A glutamate on an exposed strand, held between two arginines of the binder, marks this site on the HTH LytTR-type domain of RcoM 1, a heme-containing, CO-sensing transcriptional regulator from Paraburkholderia xenovorans. Its partner is an 84-residue minibinder. All structures and effects described here are computed predictions, with no binding measurements behind them.

Target sequence: IPVYRKNRVILLDLKDIVRFQGDGHYTTIVTRDDRYLSNLSLADLELRLDSSIYLRVHRSHIVSLQYAVELVKLDESVNLVMDDAEQTQVPVSRSRTAQLKELLGV

Starting binder: MIEISKEDLKEIHERLKKREKEAGGRDVWVFFPKFKFWVLLKGEKLYVRNPKTGREKIMSIPAEAGDKAEKTAKELKNVMEELQ

Predicted starting complex, target first:
């Protein structure tokens, strides 16, 4: 996938991508080591990505299930901890919780 | 075959302590995809649940791992195998 970093176009291997985060203008692509920008929306990415590997868990987040560390349930909220440098907790929308659990084998 | 090293137990315990502190006394269940079990830490007790069977068991866990980490890891492995 072509991405931009400091005026360069870089081709990223999908297997290296931990998660995608949208902000309404750009998508940030997060690997274990770095962050990159993409002009593709999360909606566009969701259509192009294998949904058995990459799941849109929130309006602002697509995650790679291969990089999921733990699923945290507190009251009715569910967060997914990802294996990026910060071990980011990504919120999981209520409508997406069942699909996530099925794919993780919960 | 479930394998839980003493290092795995220490990592699980530290992660659970962090979530317990964040939860401020509320129950926080954590699912570990590596082991495929839900775990809840409440003080020195672990509640261990198999999502596939719905079976649950409680075991003790020392507040400090120390010399007991290997024994505790073996007990957790046995609990998870029992809950299969």

The glutamate is target E70, and the arginines are R15 and R19 on the binder's first helix. The binder's first strand pairs with the target strand through backbone hydrogen bonds, W29 to target K73 and F31 to target L71. Binder A23, R26 and V28 gather around target L74, while F31, W38 and P51 meet target V106. This design serves as the current lead until a mutant improves on it.

The first mutant, R19L with V28Y, is expected to be a much weaker binder. In the current lead, R19 forms a salt bridge with target E70 and rests on V72, and loop residue V28 lies against target L74. The mutant cannot be placed reliably, so lost charge and added bulk are only possible causes.

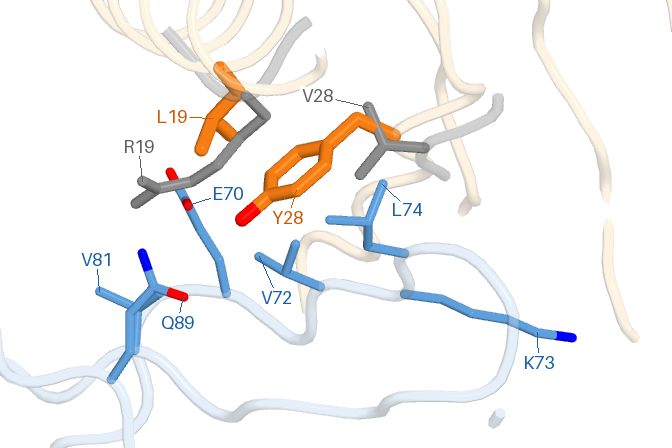
R19L and V28Y near target E70, V72 and L74, with old side chains gray, new ones orange and target residues blue. Only one of the repeated predictions is pictured each time, with dashes for its possible hydrogen bonds; the text goes by what most predictions agree on, which may be fewer bonds.

Combining F31Y with K52N is expected to give a weaker binder. The tyrosine keeps the strand pairing and the contact with target V106, and adds packing on L71 and hydrogen bonds to the L104 and G105 backbone. Binder K36, however, loses its own bond to L104, suggesting competition for that backbone. Loop position 52 only grazes the target either way.

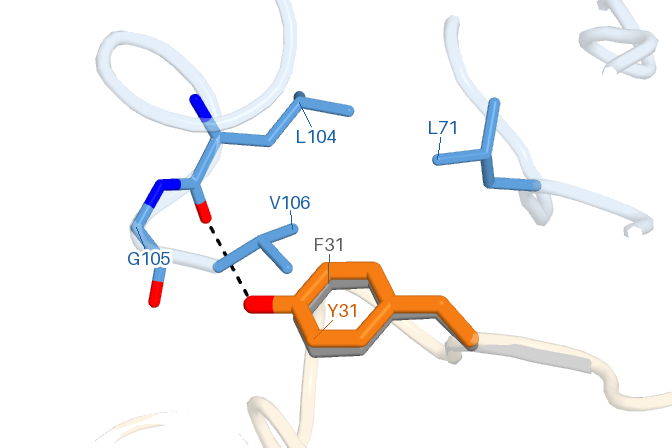
F31Y beside target L71, L104, G105 and V106.

With L40K and K71Y, the design is expected to be a far weaker binder. Neither original residue, in the binder's second strand and second helix respectively, has a steady target contact, yet no dependable complex emerges. A charge replacing leucine may disturb the binder's own fold.

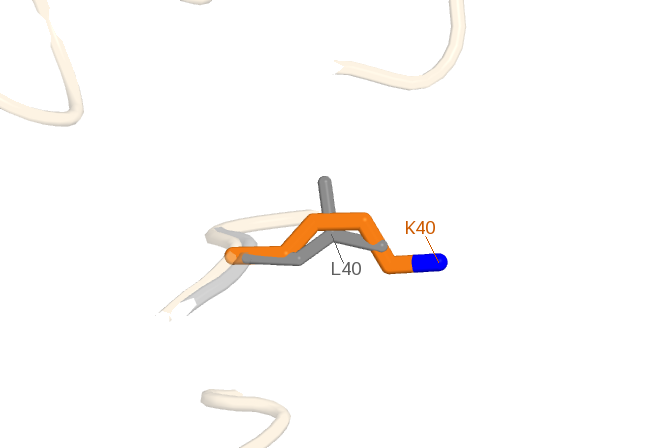
L40K, with the old binder laid onto the new pose and no target residue close enough to draw.

A much weaker binder is expected from A23M with F31Y. Methionine on the first helix meets target L74 as alanine did, but binder V28 loses its contact there. Y31 again bonds to the target L104 backbone while K36 lets go, so the hydroxyl appears to replace an existing interaction.

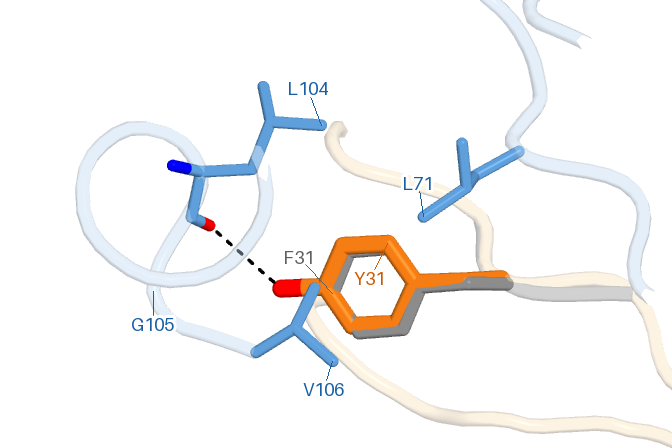
F31Y among target L71 and L104 to V106.

The D27M and W29Q mutant is expected to be a much weaker binder. Loop residue D27 only brushes the target, whereas W29 pairs with the backbone of target K73. Glutamine could make the same bond, but the mutant has no trustworthy placement, perhaps because the original side chains help shape this strand.

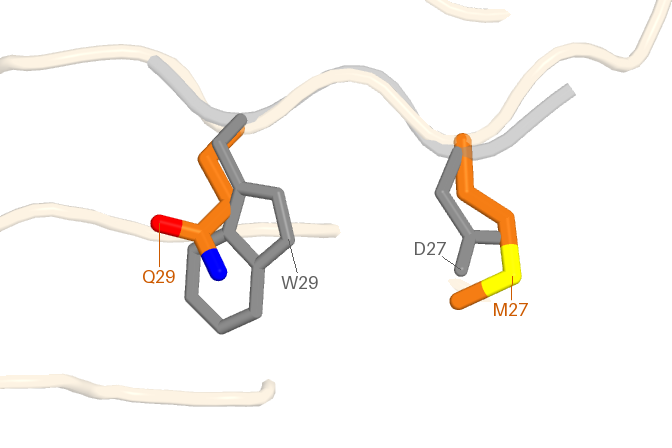
D27M and W29Q, with the old binder superposed on the new pose and no target residue within drawing range.

E14R together with P33I is expected to make a stronger binder. Helix position 14 has no steady target contact before or after. In the loop following the first strand, proline rests only on target V69, whereas isoleucine packs against A68, V69, E70 and L104 and forms a backbone hydrogen bond with V69. Unlike proline, it has an amide hydrogen to donate, so extended strand pairing is a plausible explanation, although the mutations are not tested separately. Both enter the current lead.

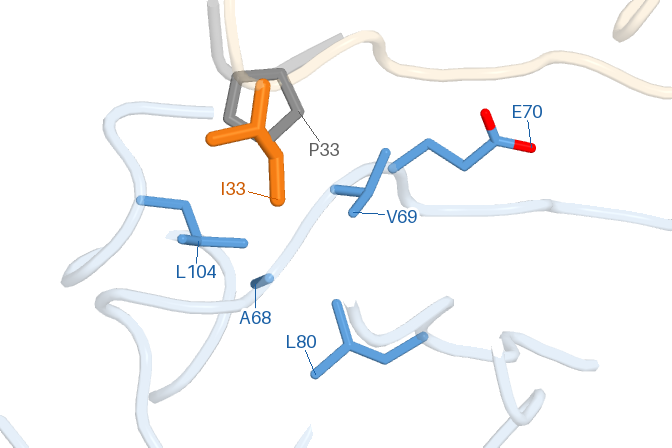
P33I with target A68, V69, E70, L80 and L104.

Adding I4M and V28A yields what is expected to be a slightly stronger binder. Loop position 4 stays off the interface, and A28 only skims target L74, where valine packed. Binder A23 also loses its L74 contact, so the contacts do not explain the gain. Both mutations are carried forward.

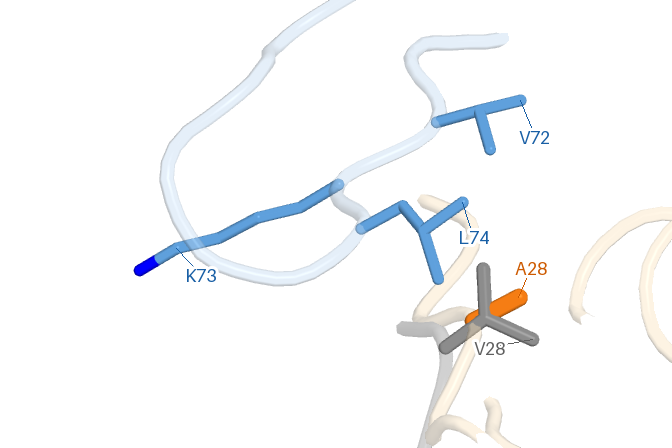
V28A near target V72, K73 and L74.

R19L paired with V30H is expected to be a slightly weaker binder than this current lead. Leucine retains the contact with target V72 but gives up the salt bridge to E70. Histidine on the first strand adds a hydrogen bond to E70 and packing on V72, which may partly compensate.

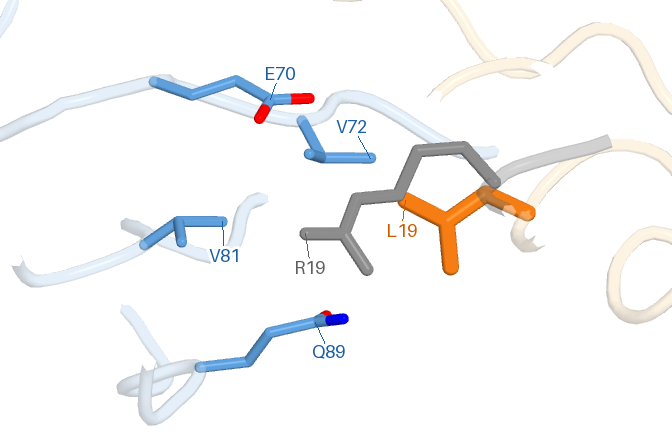
R19L facing target E70, V72, V81 and Q89.

For W29Y with I33V, the expectation is a weaker binder. Both new residues preserve their backbone bonds, and valine reaches the same four target residues as isoleucine. Elsewhere, binder W38 parts from target K73 and binder P51 from V106. The smaller side chains may support the surrounding packing less well.

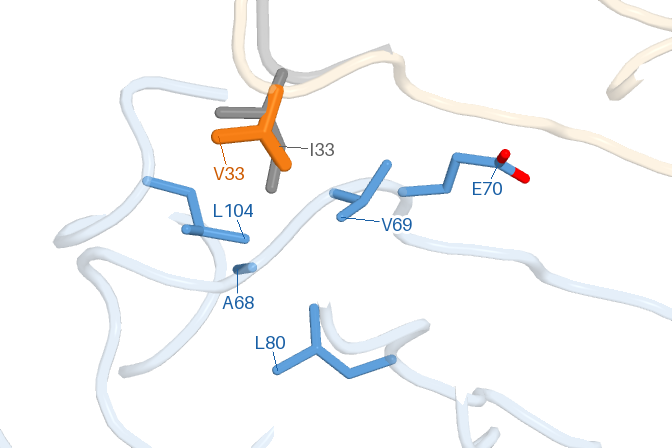
I33V alongside target A68, V69, E70 and L104.

The mutant carrying R19Y and V30R is expected to be a far weaker binder. Tyrosine hydrogen-bonds to target E70, while R30 takes over the salt bridge and the V72 contact. Bonds from binder R15 to target Q87 and from binder E22 to target Q89 disappear. An arginine reaching from the strand seems a poor substitute for one on the helix.

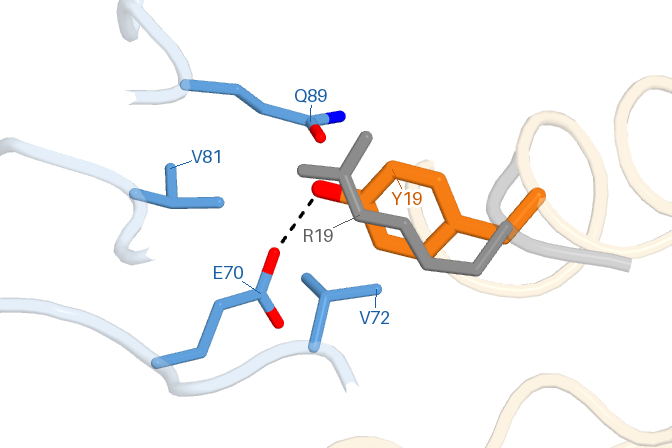
R19Y near target E70, V72, V81 and Q89.

R26K with M80L leaves predicted binding about the same. In the loop, lysine keeps both the packing on target L74 and the salt bridge to D75, suggesting that either long, positive side chain serves. Binder position 80, in the second helix, makes no steady target contact. Neither mutation is kept.

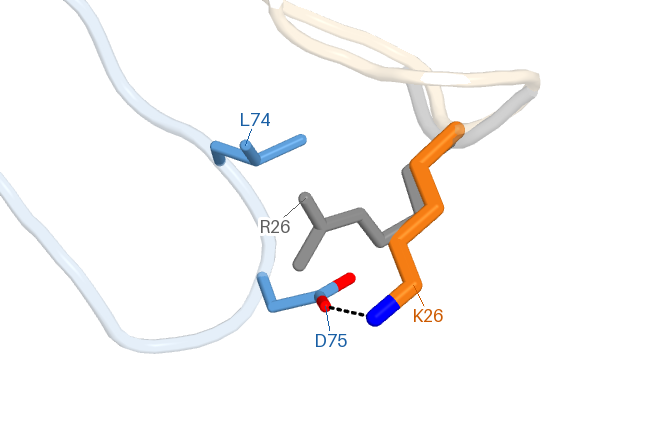
R26K beside target L74 and D75.

When R19L accompanies I33R, the result is expected to be a much weaker binder. The pair removes a salt bridge to target E70 and puts a charge where isoleucine met the nonpolar A68, V69 and L104 of the target. Either could be costly, but the modelled complex is too uncertain to assign new contacts.

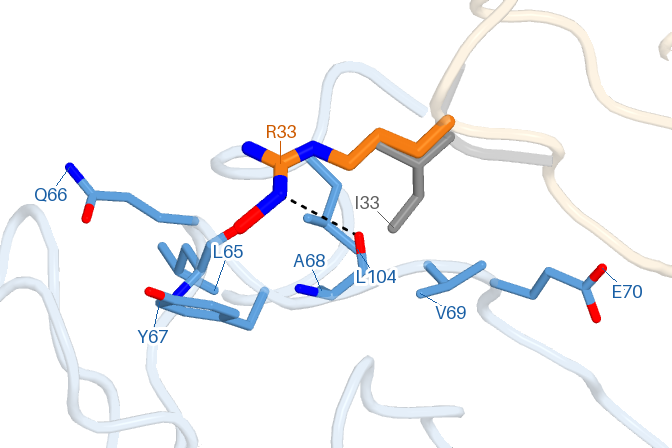
I33R with target residues L65 to E70 and L104.

K36R and L76I are expected to produce a weaker binder. From the second strand, arginine bonds to the backbone of target G105 as well as L104, while helix position 76 stays out of contact. Binder R19 loses its packing on target V72, and binder W38 on K73, which may outweigh the extra bond.

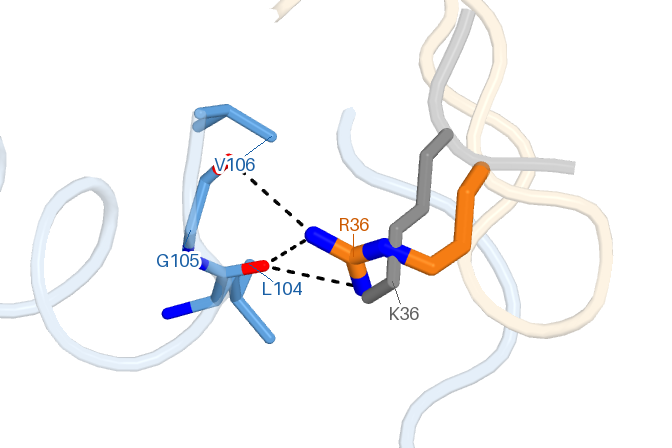
K36R next to target L104, G105 and V106.

A28Q with F31D is expected to be a far weaker binder. A28 is marginal to the interface, but F31 sits within the paired strand and covers target V106. Aspartate would bring a charge into these nonpolar surroundings, a likely penalty, though no reliable binding geometry is available to confirm it.

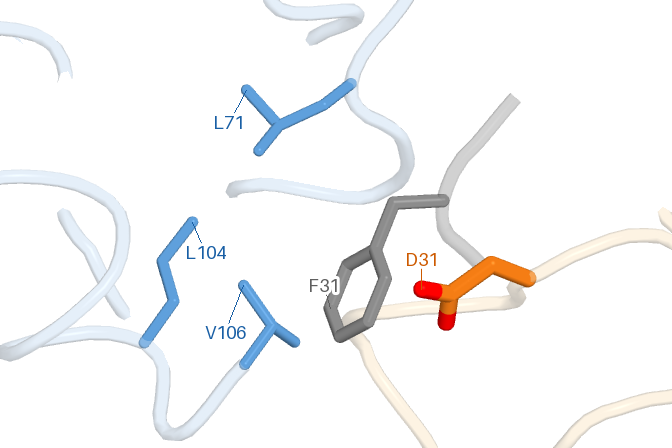
F31D near target L71, L104 and V106.

From F32L and A65L, a stronger binder is expected. Strand position 32 only grazes target V69 and E70 with either side chain, and binder loop position 65 has no steady contact. The changes appear on the first helix: E11 and R14 now hydrogen-bond to target Q87, and R15 exchanges its Q87 bond for packing on E70. The helix may settle differently, but neither mutation can be credited alone. This mutant becomes the current lead.

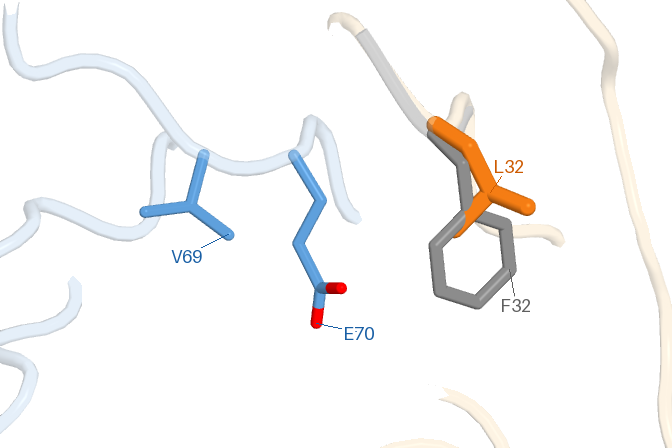
F32L beside target V69 and E70.

Introducing R15K and F31W is expected to give a much weaker binder. K15 loses the salt bridge and scarcely reaches target E70, and both bonds to target Q87 vanish. Tryptophan adds packing on target L71 and G105, but the pair fares poorly despite that broader contact.

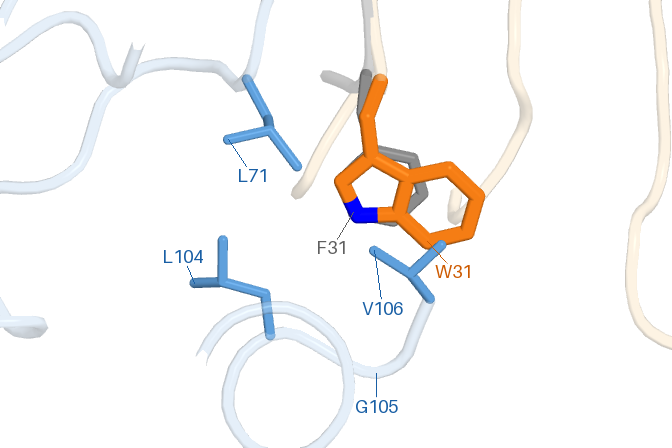
F31W among target L71, L104, G105 and V106.

The M4L and L9M mutant is expected to bind about as well as the current lead. These conservative exchanges, in the opening loop and first helix, involve no steady target contact. Binder P51 slips off target V106 at no apparent cost, and the current lead is retained.

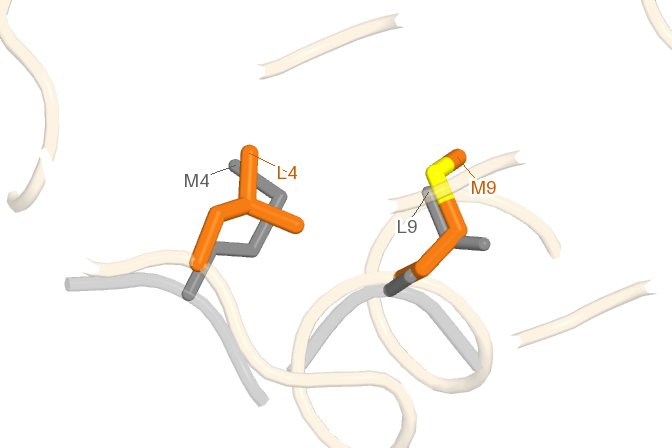
M4L and L9M, with no target residue near enough to show.

R15K combined with D27W is expected to be a far weaker binder. Here lysine keeps the salt bridge to target E70, but the helix loses its hydrogen bonds to target Q87 and Q89. W27 remains peripheral. Since both R15K mutants lose the Q87 bonds, arginine may help position the helix in a way that charge alone cannot.

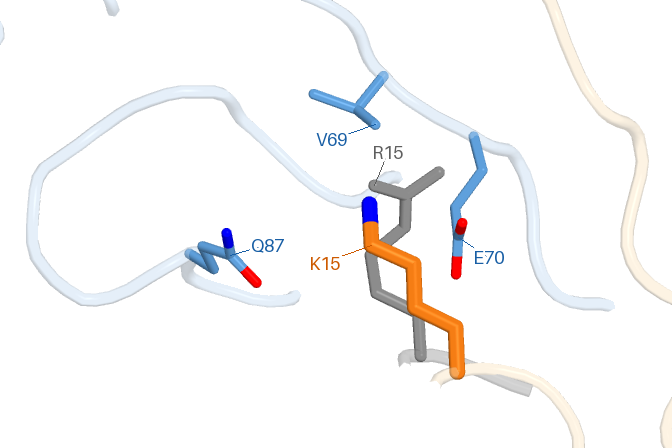
R15K with target V69, E70 and Q87.

A weaker binder is expected when the design carries K45I and E70A. These binder positions, in the third strand and second helix, have no steady target contact before or after. Binder A23 leaves target L74 and binder P51 leaves V106, pointing to an indirect effect whose cause the contacts do not reveal.

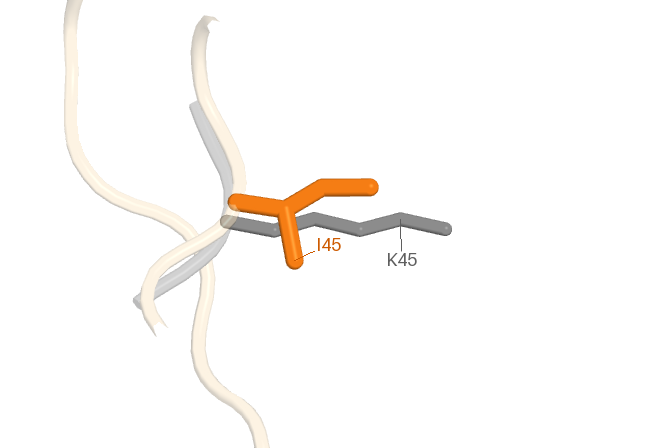
K45I, with no target residue close enough to appear.

The best design overall carries I4M, E14R, V28A, F32L, P33I and A65L. It is expected to be a much stronger binder than the starting design, and its interface is predicted with confidence.

Final binder: MIEMSKEDLKEIHRRLKKREKEAGGRDAWVFLIKFKFWVLLKGEKLYVRNPKTGREKIMSIPAELGDKAEKTAKELKNVMEELQ

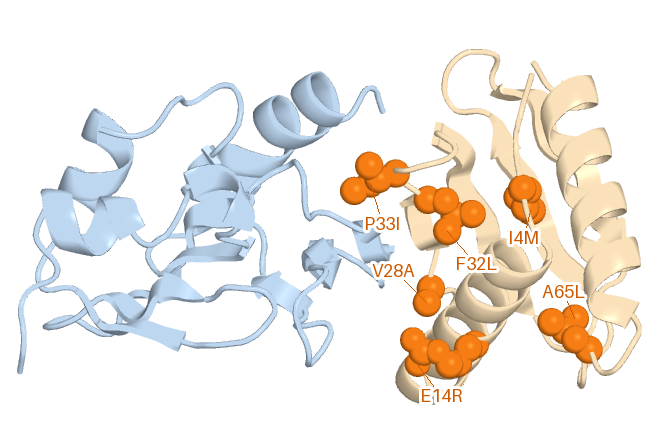
The whole final complex, with the target pale blue, the binder pale orange and side chains that differ from the start as orange spheres.

The predictions favor a binder that pairs its backbone with target K73, L71 and V69 through positions 29, 31 and 33. Tryptophan, phenylalanine and isoleucine are the preferred set, with isoleucine offering both a backbone amide and a nonpolar side chain for the patch around target V69 and L104. On the helix, they favor arginines at 15 and 19 for target E70, and polar partners at 11, 14 and 22 for target Q87 and Q89. Arginine or lysine at 26 suits target L74 and D75, a small residue suffices at 28, and leucine at 32 accompanies the best result. Binder K36 bonds to the target L104 backbone, and the aromatic W38 covers target K73 and V106.

The predictions disfavor replacing R15 or R19, placing charge at 31 or 33, and enlarging F31, although each lesson rests on paired mutations. Extra hydrogen bonds to the target's C-terminal backbone bring no predicted benefit in the mutants that make them, and positions away from the interface, such as binder L40 and K71, cannot be assumed free to change.